Editing a minibinder against PatD

A methionine sits on a helix of the cyanobacterial heterocyst frequency control protein PatD, flanked by leucines and a tyrosine, with arginines around the edge of the patch. A 66-residue minibinder starts out covering this site with its third helix and the beginning of its chain. All structures and outcomes described here are predicted by a model, and none has been measured.

Target sequence: MLPPTHQKTYEKFKQSLVKLMEWQSEGQFSPKWGRDLSQLLLKAQTIFQFEVLVLDNEQLPPDLAYVLQSCETEIHKQLRLLLMDAHYLQSARHPETIHNRIELFRDRLSRLINDCHQLLQ

Starting binder: LAELFEEIEAVLKKYPEATPEAREEVKELAERYLEKNGHFKDDSEVIVDYIIENWDAMRKDFGLDQ

Co-folded model of the target and the binder:
Amino acid sequence: MLPPTHQKTYEKFKQSLVKLMEWQSEGQFSPKWGRDLSQLLLKAQTIFQFEVLVLDNEQLPPDLAYVLQSCETEIHKQLRLLLMDAHYLQSARHPETIHNRIELFRDRLSRLINDCHQLLQ
Amino acid sequence: LAELFEEIEAVLKKYPEATPEAREEVKELAERYLEKNGHFKDDSEVIVDYIIENWDAMRKDFGLDQ
Repeated sequence: MLPPTHQKTYEKFKQSLVKLMEWQSEGQFSPKWGRDLSQLLLKAQTIFQFEVLVLDNEQLPPDLAYVLQSCETEIHKQLRLLLMDAHYLQSARHPETIHNRIELFRDRLSRLINDCHQLLQ
Repeated sequence: LAELFEEIEAVLKKYPEATPEAREEVKELAERYLEKNGHFKDDSEVIVDYIIENWDAMRKDFGLDQ
């Protein structure tokens, strides 16, 4: 469905998120863990900003271009929310709140990875 | 985004509850942040809704619920 360059770029982006998911599942919460989480998210956002968003959609069929524009908007929103989760976790002090926020982060990240996977099918 | 959370903490201190006035102040901060950082197609409401939905939890975690 996607042109080769789009396919390759979205796969790279998806893999950056998969690496983040694997990394966070292996670590224990700490202030350092929260900072590292934010840094990995910023790497994924950099790929999105400078590689995904610069893909040329103007030569694509209108329905595909529309779908890709919608995906870009949604991914941008979800990356923002993930970064907010990561920053909140750096300030959180209460164990129950930390646990709940981590679970919400995982759910959001998992959904975003799945959305990328569906787009790449 | 750390700078935004520092400013949000001040609003959390000012308003014990997420009133319409509190929401408007958070919106102003979010809009300023998004404008300053040139973010593509960002909607300030995503940030605002996040903060409002987590108001009580954030106040507690920041030690402001006393």

Each mutant is made from, and compared with, the best design so far, called the template. Edits always refer to binder residues.

The first mutant is K41->M + D42->L + V46->F. K41 and D42 lie in a loop and make no lasting contact with the target, while V46, on helix 3, rests against target K77 and L81. Predicted affinity is higher, and the mutant becomes the template. The binder shifts, and M41 settles against target Q45, F48, H76 and L79, its backbone hydrogen bonding to R80. L42 covers target L83 and M84, and F46 spans target R80, L81 and M84. Burying more nonpolar surface probably helps, though the credit cannot be divided among the edits.

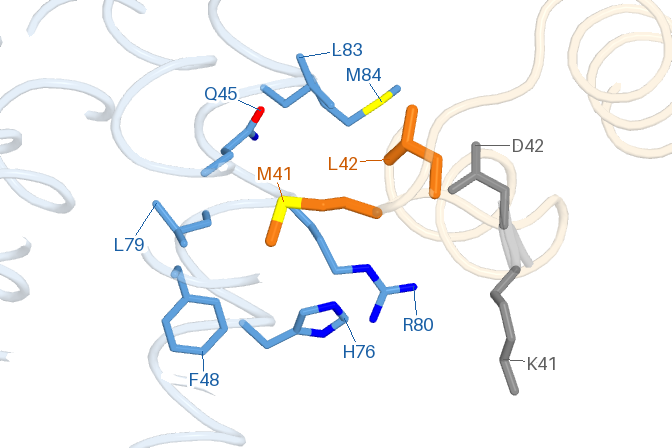
K41->M + D42->L near target Q45, L79, R80, L83 and M84, with the old binder laid onto the new pose, old side chains gray, new ones orange and target residues blue. Only one of the repeated predictions is pictured each time, with dashes for its possible hydrogen bonds; the discussion ignores those that don't recur across predictions.

L42->F + F46->Y enlarges two of those side chains, the leucine on target L83 and M84 and the phenylalanine on target R80, L81 and M84. The mutant ranks far lower. It cannot be placed reliably on the target, so there are no contacts to interpret. Crowding and the added hydroxyl are both possible causes.

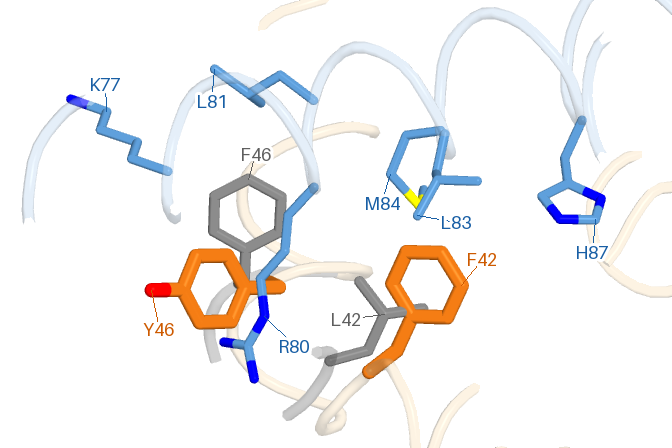
L42->F + F46->Y beside target R80, L81, L83 and M84.

In E9->D + F46->Y + F62->V, the same tyrosine accompanies two edits near target R93, which forms a salt bridge with binder E9 on helix 1 and touches binder F62 on helix 3. Predicted affinity is much lower. D9 keeps the bridge, but V62 hardly reaches the arginine, and Y46 retains only target R80. Thinner packing in both places is the likely cost.

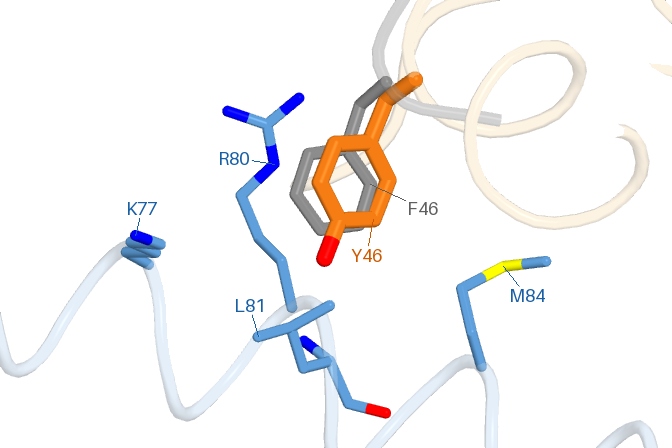
F46->Y with target K77, R80, L81 and M84.

E6->D + F62->R shortens a helix 1 residue that has no regular partner and replaces the ring lying against target R93. This mutant ranks higher, and both edits are kept. D6 and R62 each hydrogen bond to target S91, and R62 also reaches that serine's backbone. The long arginine still lies along target R93, so the new bonds may outweigh the repulsion between like charges.

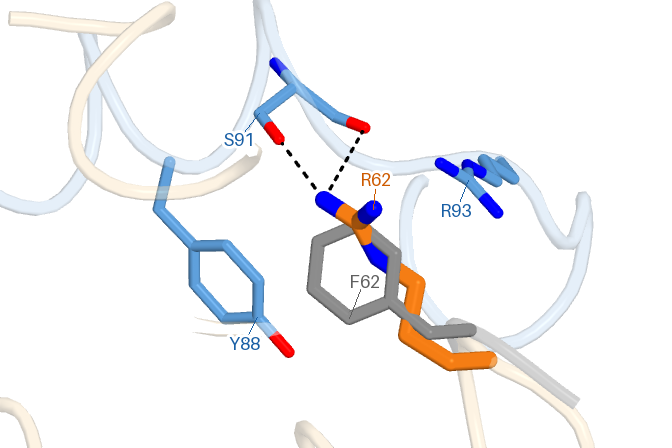
F62->R with target Y88, S91 and R93.

Next comes H39->L + M41->N + F46->Y. In the binder's loop, H39 touches target L83 and M41 touches target Q45, H76, L79 and R80, while F46 occupies its usual patch. Predicted affinity is lower. Neither new loop residue holds a contact, and Y46 trades packing against target L81 for a hydrogen bond to its backbone. That bond apparently cannot repay the lost nonpolar contact.

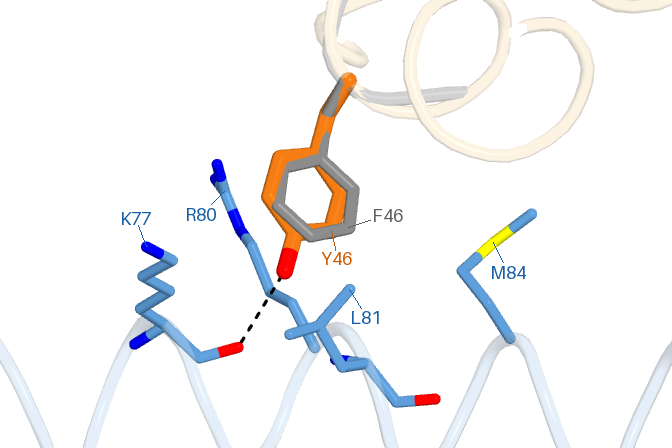
F46->Y among target K77, R80, L81 and M84.

A2->M + N54->G alters an alanine near the binder's N terminus, which touches target Q90, and a helix 3 asparagine that hydrogen bonds to target R101. The result ranks far lower. The binder moves, M2 only grazes target H87, and G54 cannot make the bond. Binder E9 also loses its salt bridge to target R93. Glycine may additionally loosen the helix.

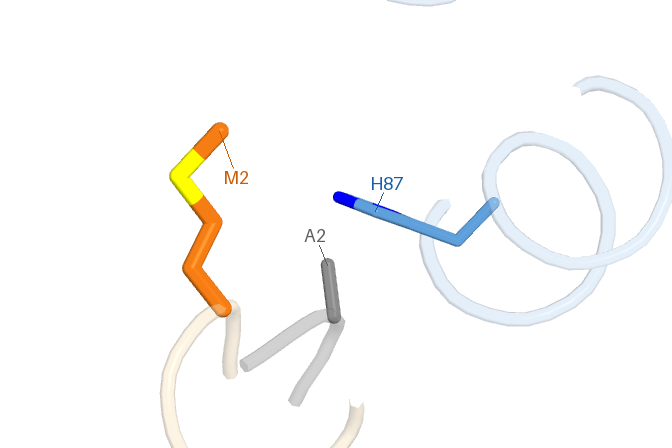
A2->M near target H87, with the old binder laid onto the new pose.

A10->P + A57->E replaces two alanines. A10, on helix 1, has no stable target contact, and A57, on helix 3, just brushes target Y88 and R101. Predicted affinity is higher, making this the new template. E57 lies against target T97 and forms a salt bridge with R101, while P10 remains out of contact. The charge pair is the visible explanation, but an effect of proline on helix 1 cannot be excluded.

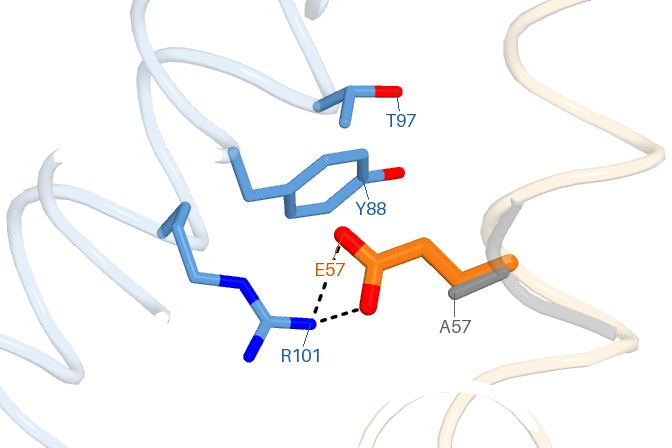
A57->E with target Y88, T97 and R101.

F5->M + D43->H changes a helix 1 ring nestled among target M84, H87, Y88 and S91, along with a loop aspartate that forms a salt bridge with target R80. It ranks lower. M5 keeps only target Y88 and S91, and H43 offers the arginine a hydrogen bond in place of a charge pair. Either loss could matter.

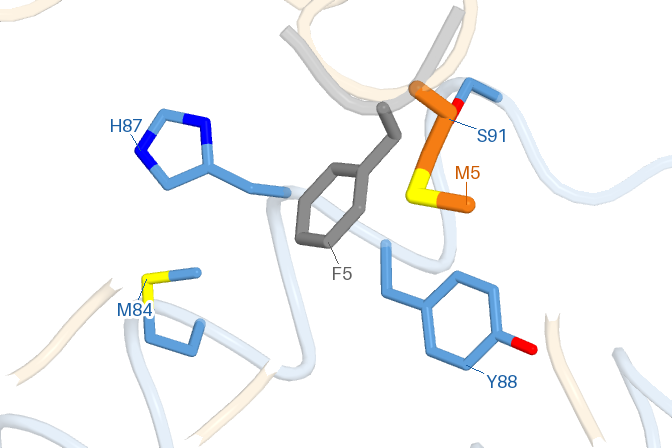
F5->M with target M84, H87, Y88 and S91.

D61->T + R62->E acts on the end of helix 3. D61 fits against target A92, R93 and T97, hydrogen bonding to T97 and the backbone of R93 and H94, while R62 contacts target S91 and R93. Predicted affinity is far lower. T61 keeps bonds to target H94 and T97 but loses A92 and R93, and E62 scarcely reaches target H94. An acid might seem a natural partner for target R93, yet E62 does not pair with it, and the hold on this target loop appears to loosen.

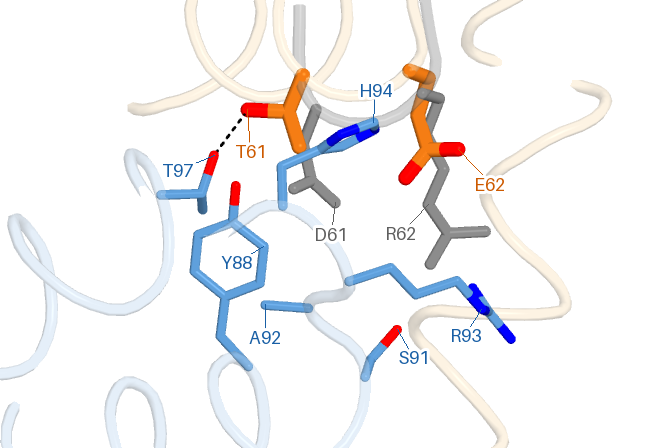
D61->T + R62->E beside target S91, A92, R93, H94 and T97.

F5->W + E57->K enlarges the ring on target M84, H87, Y88 and S91 and reverses the charge paired with target R101. The mutant ranks lower. W5 keeps its neighbors and adds a hydrogen bond to the backbone of target H87, but binder D6 and R62 lose their bonds to target S91. K57 puts a positive charge beside target R101, a plausible penalty, although the tryptophan may contribute.

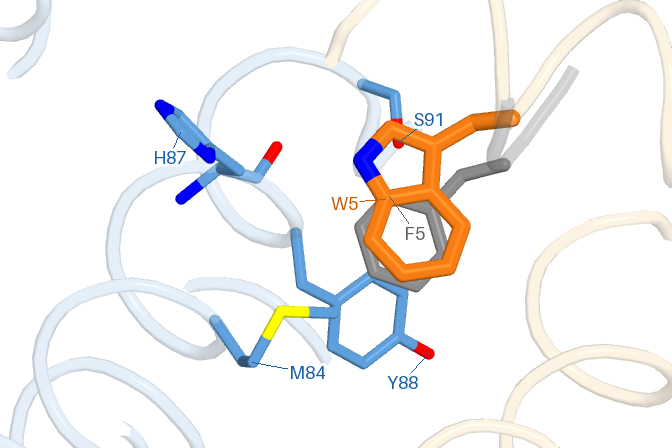
F5->W with target M84, H87, Y88 and S91.

Both edits of F46->Y + M58->I fall on helix 3, where F46 covers target R80, L81 and M84 and M58 meets target Y88. Predicted affinity is lower. I58 preserves its contact, whereas Y46 again exchanges packing on target L81 for a backbone hydrogen bond, and binder D43 loses its salt bridge. Tyrosine is never tested alone here, but its repeated showing suggests that the hydroxyl disturbs the seating of the ring.

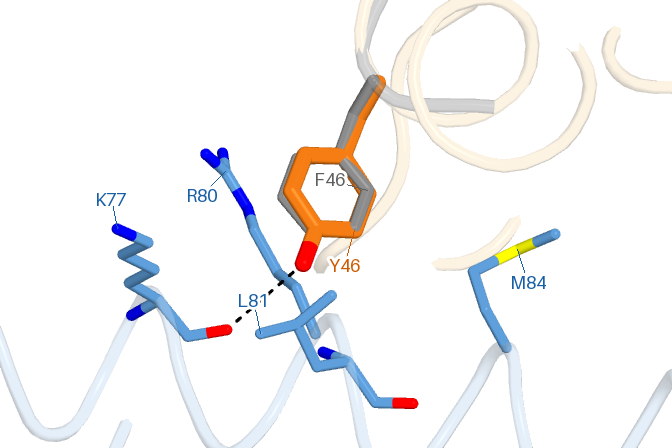
F46->Y next to target K77, R80, L81 and M84.

F5->W + D61->Y puts large aromatics in place of the ring by target M84 and H87 and the aspartate bonded to the target's R93 and H94 backbone. It ranks much lower. Y61 touches target Y88, A92 and T97 but makes none of the aspartate's hydrogen bonds, and W5 retains only target M84 and H87. Bulk seems a poor substitute for a carboxylate fitted to a loop.

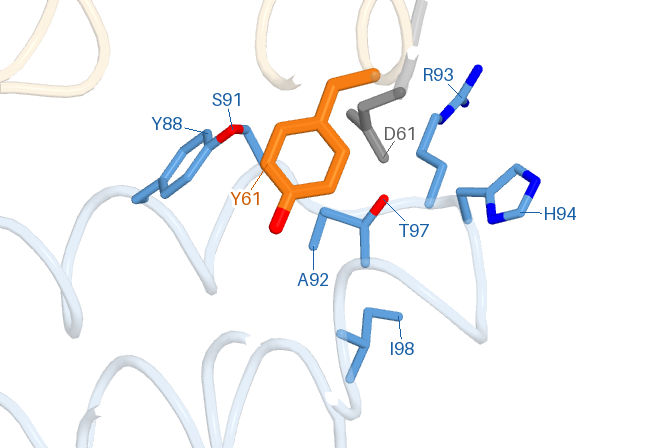
D61->Y with target Y88, A92, R93, H94 and T97.

F5->L + E57->S trims the same helix 1 ring and removes the glutamate that meets target T97 and R101. Predicted affinity is essentially unchanged, and the template stays. L5 holds target H87, Y88 and S91, while S57 and the backbone of binder M58 hydrogen bond to target Y88. These bonds may offset the missing salt bridge, which is evidently replaceable.

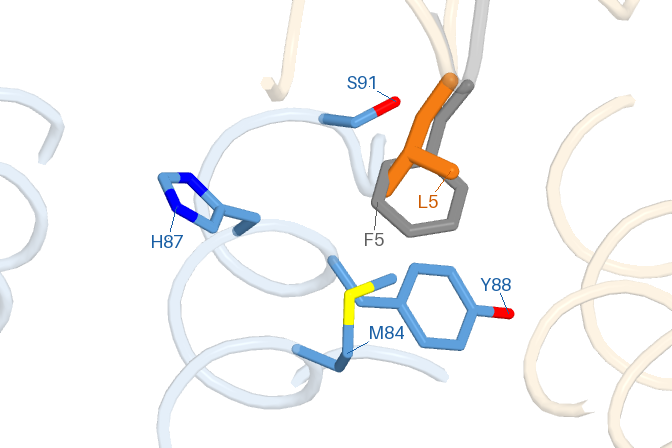
F5->L with target M84, H87, Y88 and S91.

In F46->M + Y50->N, the ring on target R80, L81 and M84 changes together with a helix 3 tyrosine that touches target M84 and hydrogen bonds to D85 and R101. This pair ranks far lower. M46 keeps the same partners, but N50 bonds to target Y88 instead of D85 and R101. Asparagine is probably too short to stand in for tyrosine, though flexible methionine may also pack less well than a ring.

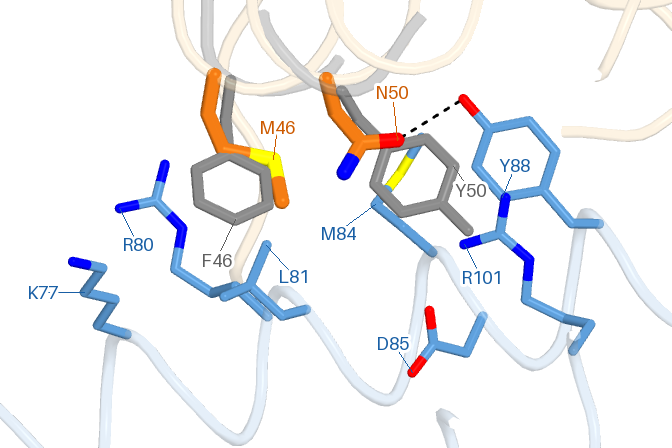
F46->M + Y50->N with target R80, L81, M84, D85, Y88 and R101.

F46->A + R62->Y takes the ring off target R80, L81 and M84 and replaces the arginine bonded to target S91. Predicted affinity is lower. A46 makes only glancing contact with target R80, and Y62 leans on target R93 without bonding to S91. Uncovered nonpolar surface and the lost hydrogen bond could both contribute.

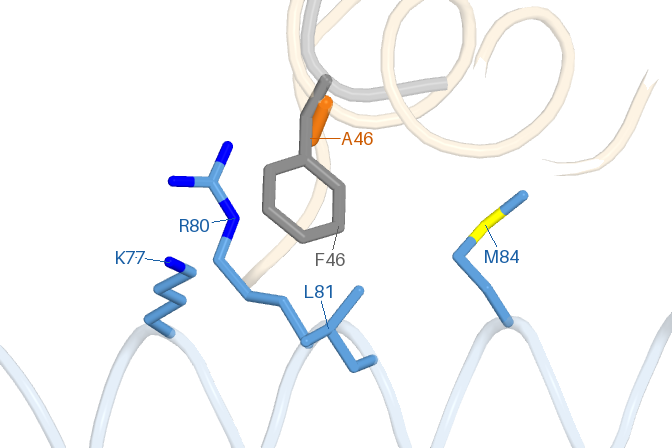
F46->A with target K77, R80, L81 and M84.

F40->N + E57->D swaps a loop phenylalanine lying on the target's L42, Q45 and Q49, and shortens the acid paired with target R101. The mutant ranks about level with the template and is not carried forward. N40 loses those contacts, while D57 keeps the salt bridge and hydrogen bonds to target Y88. New salt bridges join binder D6 to target R93 and binder K60 to target E96. Either F40 adds little or these gains mask its loss.

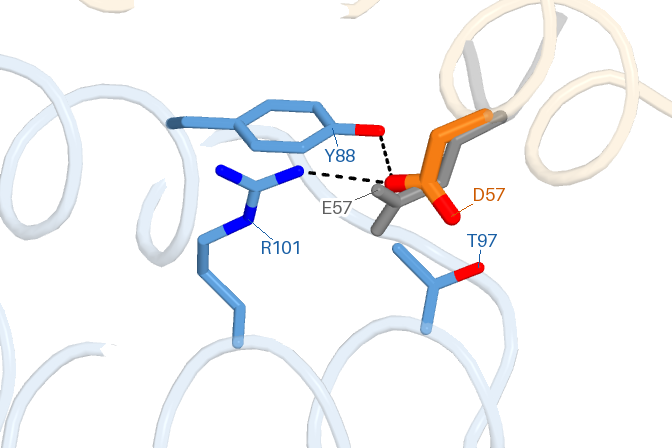
E57->D with target Y88, T97 and R101.

L42->A + D61->N shrinks the binder leucine on target R80, L83 and M84 and neutralizes the aspartate at the target's R93 and H94 loop. Predicted affinity is far lower. A42 is left skimming target R80, although N61 preserves the hydrogen bonds. Lost leucine packing may be responsible, and a neutral amide may also make weaker bonds than a carboxylate.

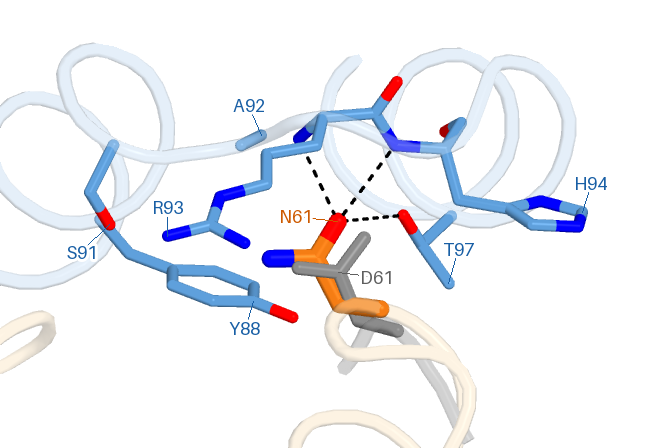
D61->N with target A92, R93, H94 and T97.

L1->T + E7->I changes the binder's first residue, which touches target M84 and H87, and a helix 1 glutamate with no lasting contact. It ranks higher and becomes the template. Neither new residue engages the target. Elsewhere, binder H39 gains a hydrogen bond to target Q45, binder F40 meets target F50, and binder E57 meets target Y88, while some contacts disappear, including the bond from binder D6 to target S91. The contacts give no clear explanation, and the effect may be indirect.

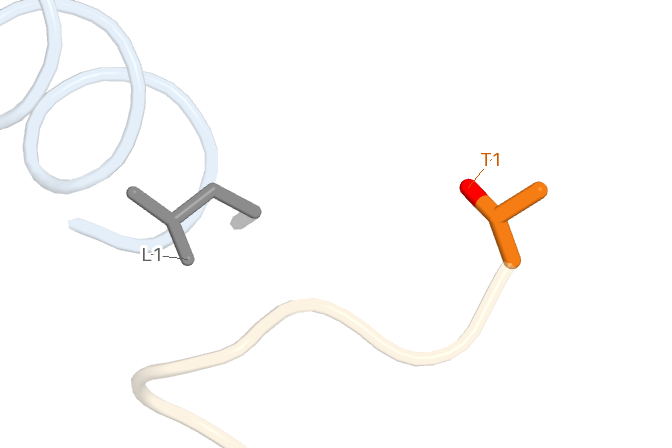
L1->T, with the old binder laid onto the new pose and no target residue near enough to draw.

E9->R + Y50->P reverses the charge paired with target R93 and replaces the tyrosine that now lies on target L81, M84 and Y88 while bonding to D85 and R101. The mutant ranks far lower, and no dependable model of the complex emerges. Proline probably disrupts helix 3 as well as removing the tyrosine's contacts, and R9 may repel target R93.

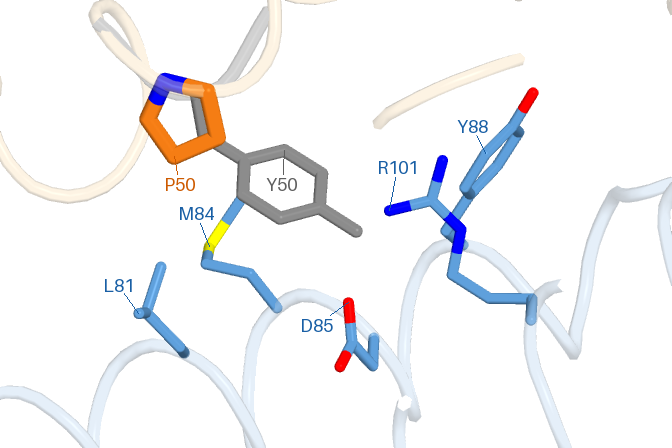
Y50->P laid onto the earlier design's pose, with target L81, M84, D85, Y88 and R101.

The best design overall carries L1->T + E6->D + E7->I + A10->P + K41->M + D42->L + V46->F + A57->E + F62->R. Its predicted affinity is far higher than that of the starting binder, and its interface is modelled with confidence.

Final binder: TAELFDIIEPVLKKYPEATPEAREEVKELAERYLEKNGHFMLDSEFIVDYIIENWDEMRKDRGLDQ

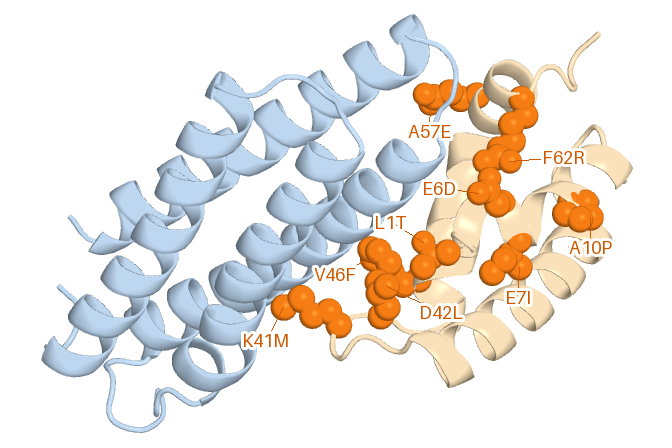
The final complex, with the target pale blue, the binder pale orange and side chains that differ from the start as orange spheres.

The predictions favor a binder that covers the target's L79, L81, L83 and M84 with nonpolar side chains: methionine at binder position 41, leucine at 42 and phenylalanine at 46. Tyrosine at binder position 50 extends this cover while bonding to target D85 and R101, and phenylalanine, or perhaps leucine, at position 5 meets target H87 and Y88. Around that core they favor polar partners, with binder D43 facing target R80, binder E9 facing target R93, binder D61 at the backbone of target R93 and H94, and binder R62 at target S91. Binder position 57 appears to accept either acid or a serine.

Because the edits come in groups, the warnings about single positions are inferences. In the binder, the predictions argue against tyrosine or a small residue at 46, shortened side chains at 41 and 42, tryptophan at 5, replacement of Y50 or D61, glycine or proline within helix 3, and a positive charge facing target R101.